Researcher: How does a small helical binder hold on to a site where greasy side chains on the strands are bordered by polar and charged loops? The target is a CheW-like domain-containing protein from a Gammaproteobacteria bacterium, and the binder is a 94-residue minibinder.

Target sequence: MSLPESTVYPTLSCMLLPLNGNDVLIPKSIVKEVIYKPNINLLGEEEDWLIGEIDWEDYVIPVISFERLCNQTRLVKSKNIRAVICHVIDNTESFPLYAIEVQSMPRPLILDSRALFNHDGMMNKYSELVSYYVKIGSKELAIPNFQKLEEILLTRAT

Starting binder: SSLKKNFILFIRLMAIMKKPVKSGIKEIPGKGEITFSDDDIEFVENLYPYLYENKEYITDEVKEEIIEIFKNSGLSEEGIEKLKKILEEIEKEK

Here is the predicted structure of the unmutated complex.
């Protein structure tokens, strides 16, 4: 037998980010730190999705609302707000980090192919910043389009 | 079929969730390294059992789709060549 009959199902290590809309699923490997009740330096911004900046280590990191980037209404912040510091995936030559505001503690999630339901499209909302919606159990999770997200961040910074 | 769609969806999720991130970011003091490194060849080699298990779903059209998914996710030329070799090898087993 060229392969074992009990083929190991590959797994994806993810982090589930709790939002008011669809929760978002990102690679665990890009998460650098989760900051509880971050001290965000609010700037007089006209754009609702750019919440402000935080000082983290030797970096000044933009904090964003993924929900607002997807054209959802401005959200009332919970008392359990966190900032999830993420490493840039596609634009590493331009900037290293950004943070996503989340409504509560992010949770690790390990997936394999047996956990998925195929989902042909968007259930409720469509955004170019979401590559896929996937259904895991009864929950529908959004998978960001990191390339487009990071392009928006880069454009705003320049 | 839904099983074929799940296979393809999982390939797309792997391309996003295990995407190789090129090293080059400075370490952030006090929190350990923020350097990502990935080995495109090792990544592709780890795909082989999954592709083989699902070989019944890998038509010529799906093979090209898999290659395009990983090319668009930034897999190196060397990684793409390895992927093509693996897919050719699996095709001989059908």
């Amino acid at each position: 037998m060229s392969l074992p009959e009990s083929t190991v199902y590959p797994t994806l290590s993810c982090m589930l980010l709790p939002l008011n809309g669809n929760d978002v699923l990102i690679p665990k490997s890009i998460v650098k730190e989760v900051i509880y009740k971050p001290n965000i330096n609010l700037l007089g911004e006209e754009e609702d999705w750019l919440i402000g900046e935080i000082d983290w280590e030797d970096y000044v990191i933009p904090v964003i609302s993924f929900e607002r980037l997807c054209n959802q209404t401005r959200l009332v912040k919970s008392k359990n707000i966190r900032a999830v510091i993420c490493h840039v995936i596609d634009n590493t030559e331009s900037f290293p980090l950004y943070a996503i505001e989340v409504q509560s503690m992010p949770r690790p999630l390990i997936l394999d192919s047996r956990a998925l339901f195929n989902h042909d499209g968007m259930m409720n909302k469509y955004s170019e910043l979401v590559s896929y919606y996937v259904k895991i159990g009864s929950k529908e999770l959004a998978i960001p389009n990191f390339q487009k997200l990071e392009e928006i961040l880069l454009t705003r910074a320049t | 079929s839904s099983l074929k769609k799940n296979f393809i969806l999982f390939i797309r999720l792997m391309a996003i969730m295990k995407k190789p991130v090129k090293s080059g970011i400075k370490e952030i003091p006090g929190k350990g390294e923020i350097t990502f490194s990935d080995d495109d060849i090792e990544f592709v080699e780890n795909l082989y059992p999954y592709l083989y298990e699902n070989k019944e779903y890998i038509t010529d059209e799906v093979k090209e789709e898999i290659i395009e998914i990983f090319k668009n996710s930034g897999l190196s030329e060397e990684g793409i060549e390895k992927l093509k070799k693996i897919l050719e090898e699996i095709e001989k087993e059908k």

Modeller: All structures and binding effects here come from prediction, with no laboratory measurement behind them. At the start, the binder's first helix lays L9, F10, L13, I16 and M17 across a patch that includes target L12, P27, L116, V134 and I143. At the edge, binder K19 forms a salt bridge with target D90.

Researcher: The first round is E53V, in the binder's second helix. What does it do?

Modeller: It is predicted to be neutral. The glutamate has no lasting partner on the target, while the valine leans on target V8. That added nonpolar contact makes no clear difference, so the starting design stays.

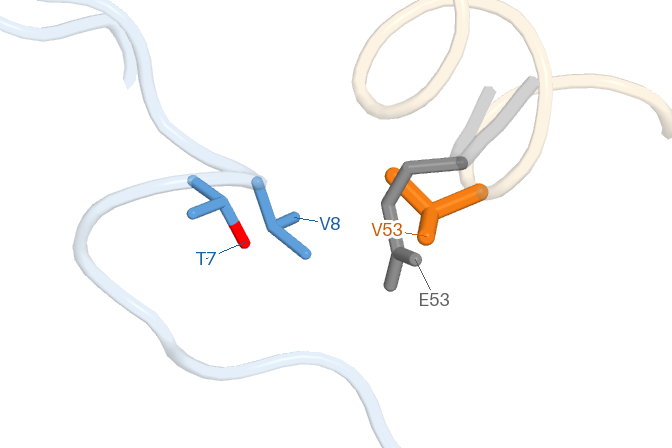
E53V beside target T7 and V8, with the old side chain gray, the new one orange and target residues blue. These views use one predicted model apiece and draw its polar contacts as dashes; a bond that most other predictions lack is treated as absent in the text.

Researcher: What about P20A, in the first helix?

Modeller: Predicted affinity is higher, making this the best design so far. The proline makes no consistent contact, but the alanine reaches target P27 and I89. The binder also resettles, bringing its L9 against target N118 while its N6 and R12 lose hydrogen bonds. Proline lacks a backbone NH, so replacing it may let the helix sit more comfortably.

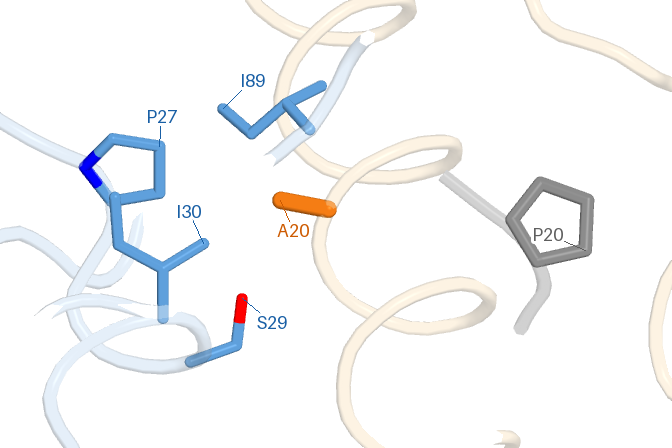
P20A near target P27 and I89, with the old binder laid onto the new pose.

Researcher: And L9Y, earlier in that helix?

Modeller: It is expected to hurt badly and is dropped. The leucine touches target L116, N118 and Y132, whereas the tyrosine keeps only Y132. Binder L13 loses target L116 too. I infer that the long, rigid ring cannot nestle where a compact aliphatic side chain does.

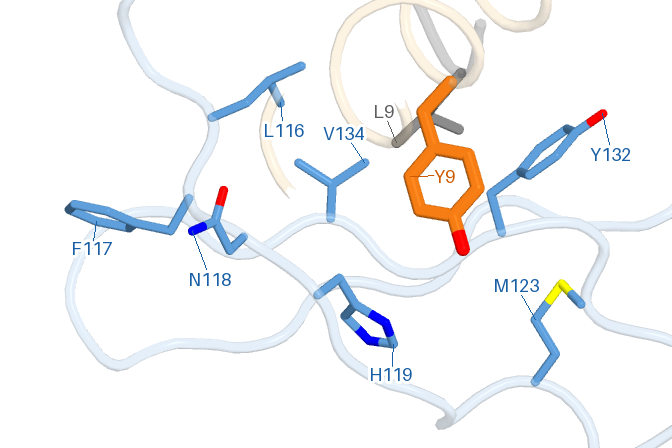
L9Y among target L116, N118, Y132 and V134.

Researcher: How does E27A fare, in the loop after that helix?

Modeller: It comes out level in the prediction and is not kept. The glutamate rests against target H87 and T92, and the alanine gives up both. Those contacts seem to contribute little.

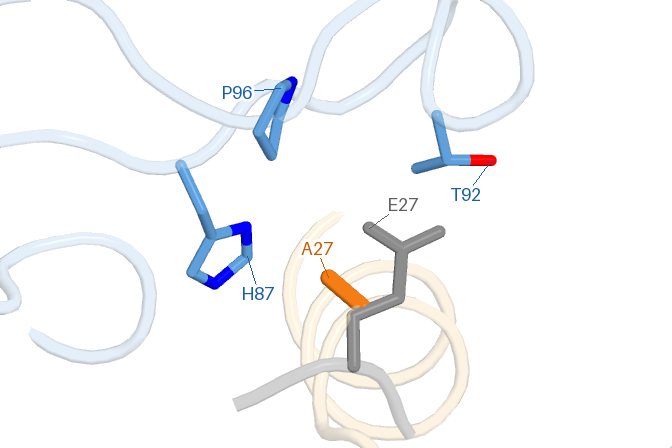
E27A near target H87 and T92.

Researcher: What happens with Y50L+K82P?

Modeller: The pair outperforms by a wide margin in silico and becomes the best design so far. In the second helix, Y50 lies against target S113, while L50 meets target P10, a natural partner for a nonpolar side chain. Binder Y52 also gains a hydrogen bond to the backbone of target M1. Position 82, in the fourth helix, stays clear of the target either way. The contacts point toward position 50, but neither mutation is isolated.

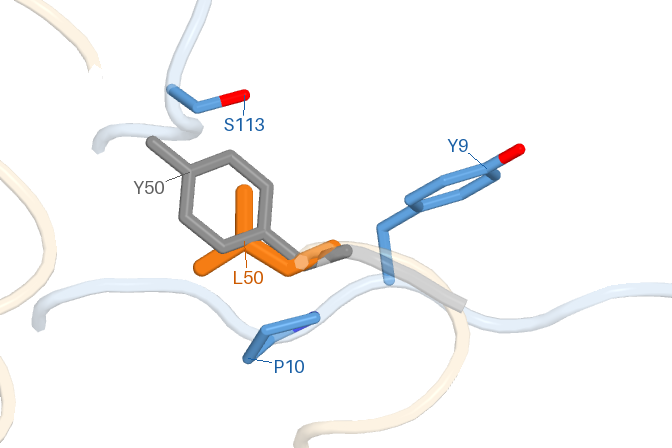
Y50L beside target Y9, P10 and S113.

Researcher: Next is N6I+K19N, both in the first helix.

Modeller: That is predicted to be strongly deleterious and is discarded. The binder can no longer be placed with confidence. Beforehand, its N6 touches target F117 and hydrogen-bonds to the N118 backbone, and its K19 touches target I89 and pairs with D90. Isoleucine has no side-chain hydrogen bonding and asparagine has no charge, so either loss could be responsible.

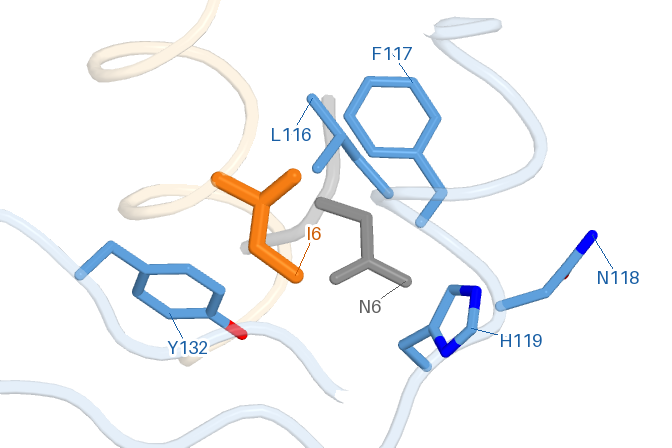
N6I near target L116, F117 and N118.

Researcher: What does E53V do on the current design?

Modeller: Here it is expected to help, and it joins the best design so far. Both glutamate and valine lie against target Y9, but the binder shifts. Its F10 gains target L111 and L116 and its L9 gains F117, while its L13 loses Y132 and I143. Valine may suit the aromatic neighbour better than a charged group does. Given the earlier neutral prediction, its value seems to depend on the surrounding design.

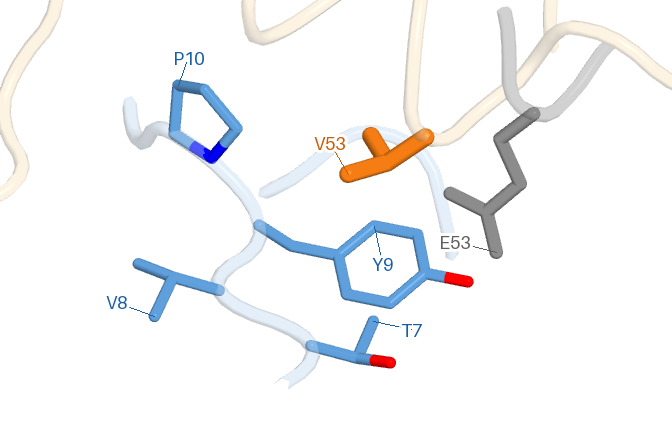
E53V alongside target T7, V8, Y9 and P10.

Researcher: And E91D, in the fourth helix?

Modeller: Predicted affinity is essentially unchanged, and E91 stays. Neither acid engages the target. Hydrogen bonds appear elsewhere, from binder S23 and I25 to the backbones of target V88 and S29, without a clear benefit.

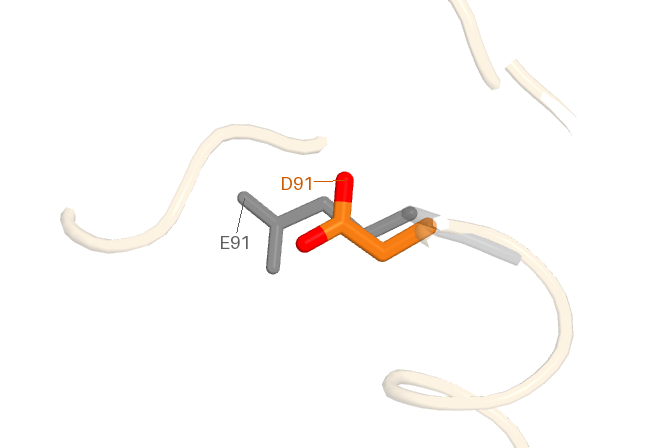
E91D, with no target residue close enough to be drawn.

Researcher: How about L9V+I34F?

Modeller: The pair ties in silico and is not adopted. Valine keeps target L116, N118, Y132 and V134, losing only F117, so it fills the position much as leucine does. In the binder's loop, F34 keeps target P10 and the backbone hydrogen bond to T11, but loses L12. A new salt bridge from binder K5 to target D120 may offset some of the lost packing.

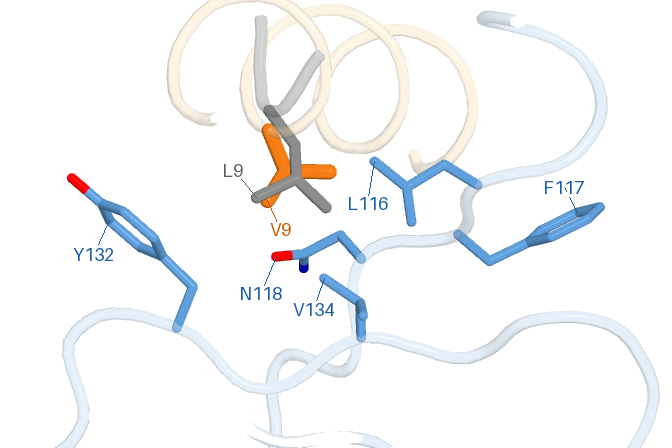
L9V among target L116, F117, N118, Y132 and V134.

Researcher: What does M17I change in the first helix?

Modeller: It is expected neither to help nor to hurt, so the methionine remains. Both side chains cover target L12 and P27. This spot appears to accept either a flexible or a branched hydrophobic residue of that size.

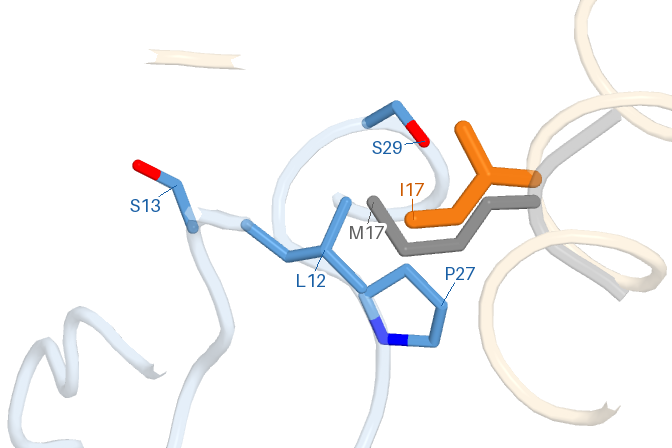
M17I against target L12 and P27.

Researcher: The next round combines K18L+L50A+Y52K+P82K.

Modeller: It comes out ahead in the prediction and is now the best design so far. L50 only grazes target P10 and S113 by this stage, whereas A50 settles against P10. Binder positions 18, 52 and 82 have no regular contact before or after. Elsewhere, binder I16 gains target P27 and V53 gains T7, while K19 and A20 loosen from I89. A smaller residue at 50 may let the second helix sit closer, though the credit belongs to the whole set.

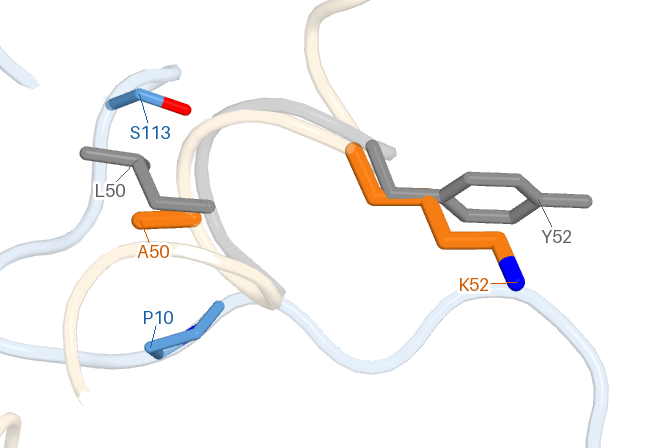
L50A and Y52K, with target P10 and S113.

Researcher: What about A20M+A50G+V53A+N54T?

Modeller: Predicted affinity is much lower, and the set is rejected. M20 makes fuller contact with target S29, I30 and I89 than alanine does, but binder I25 loses I30. In the second helix, G50 only brushes target P10, A53 trades its hold on T7 and Y9 for glancing contacts, and T54 touches Y9 but lacks the asparagine's hydrogen bond to S113. That helix plausibly loses its grip, and glycine may also destabilize it, but no single cause is established.

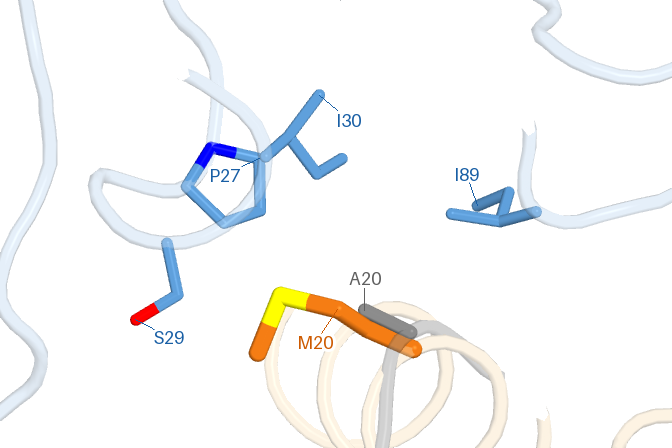
A20M near target P27, S29, I30 and I89.

Researcher: And R12L+E27D?

Modeller: The pair underperforms in silico and is left behind. The leucine keeps the arginine's contact with target Y132 and adds M123, and the aspartate adds a hydrogen bond to target S29, which the glutamate only touches. Binder I34 does lose target L12, but the contacts do not clearly explain the decline.

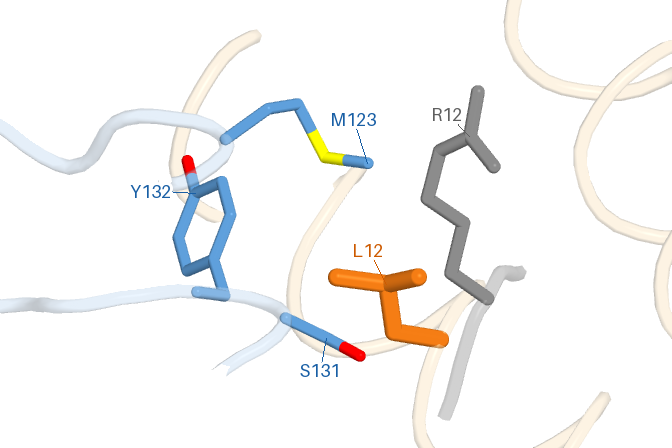
R12L beside target M123, S131 and Y132.

Researcher: How does L9K+F10I+L13F+M14H fare?

Modeller: It falls far behind in the prediction, with no reliable placement of the binder, and is not carried forward. Originally, binder L9 sits against target L116, Y132 and V134, while F10, L13 and M14 converge on target L12. The mutations put a charge and a polar ring on this hydrophobic face and reshape the residues between them. Poor burial and poor fit are both plausible, and the blame cannot be divided.

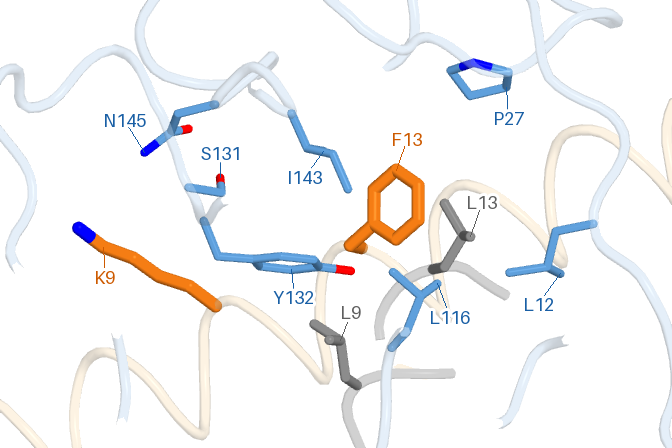
L13F and L9K near target L12, P27, L116 and Y132.

Researcher: What about P49F, in the second helix?

Modeller: It is expected to hurt severely, so the proline stays. The proline skims target P10, and the phenylalanine only skims V8. The binder moves, and despite some new contacts, its M14 loses target L12, I16 loses P27 and I25 loses S29. The bulky ring may upset the seating of the whole binder without finding a pocket of its own.

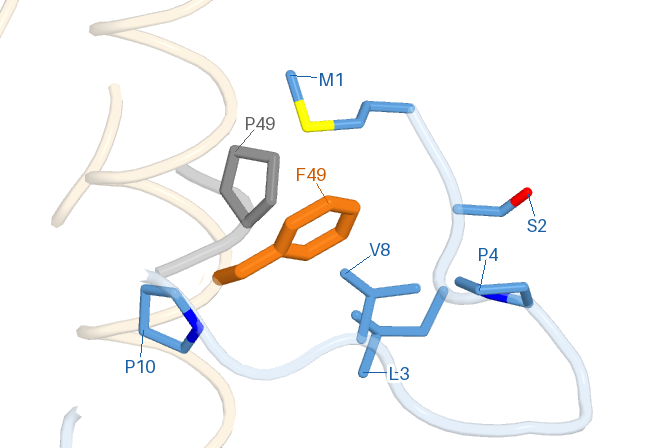
P49F near target P4, V8 and P10.

Researcher: And K19R?

Modeller: The prediction is a draw, and the lysine is retained. Arginine preserves the salt bridge to target D90, which suggests that either positive side chain serves.

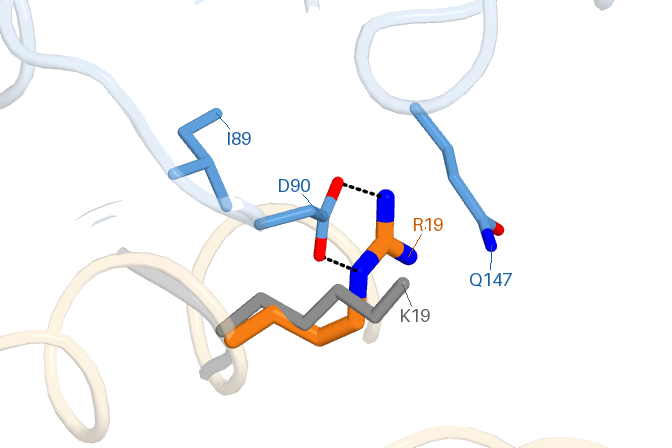
K19R beside target I89 and D90.

Researcher: What happens with I25F+K31S, both in the loop?

Modeller: The pair is predicted to be deleterious and is set aside. I25 touches target S29, I30 and H87, while F25 misses I30. Position 31 has no stable contact in either form. A flat ring may fit here less well than a branched chain, though an effect of K31S on the loop cannot be excluded.

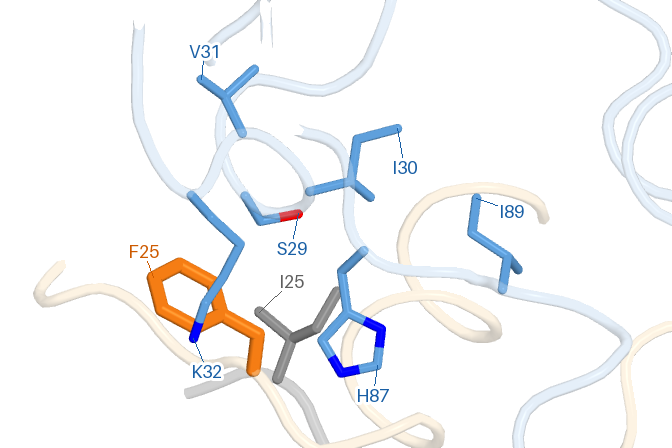
I25F among target S29, I30 and H87.

Researcher: Which design is best overall?

Modeller: The one from the K18L+L50A+Y52K+P82K round, which far outperforms the start in silico and has a confidently predicted interface. Relative to the start it carries K18L+P20A+Y50A+Y52K+E53V, with position 82 back to lysine.

Final binder: SSLKKNFILFIRLMAIMLKAVKSGIKEIPGKGEITFSDDDIEFVENLYPALKVNKEYITDEVKEEIIEIFKNSGLSEEGIEKLKKILEEIEKEK

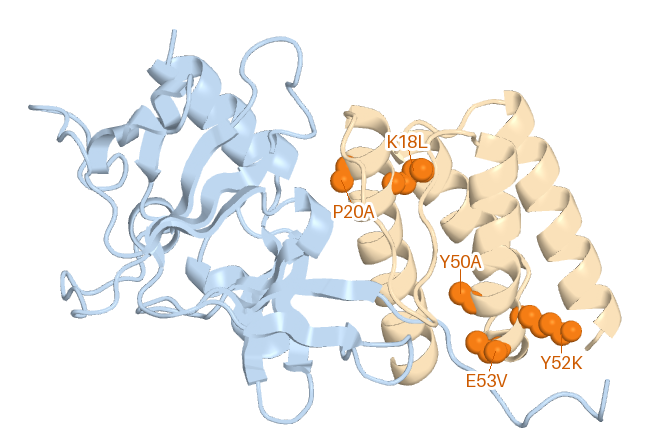
The final complex, with the target pale blue, the binder pale orange and side chains that differ from the start as orange spheres.

Researcher: So what does this target want from a binder?

Modeller: The predictions favor a hydrophobic helix face, with binder F10, L13, M14 and M17 gathered around target L12, and I16 and M17 against P27. Position 9 suits leucine or perhaps valine against target L116 and V134, position 17 takes methionine or isoleucine, and position 20 prefers alanine to proline.

At the edges, the favored design keeps binder N6 bonded to the target N118 backbone, a positive charge at 19 facing D90, and N54 bonded to S113. Its loop sets I25 against target I30 and H87 and forms backbone hydrogen bonds with T11. Its second helix offers small nonpolar side chains, A50 to target P10 and V53 to T7 and Y9, although much of this evidence comes from combined mutations.

The predictions argue against tyrosine at 9 and phenylalanine at 49. They also disfavor combinations that put polar groups on the hydrophobic face, strip the polar partners at 6 and 19, or pare down the second helix's contacts. An added contact is not enough in itself, and seems to pay only when the rest of the binder stays well seated.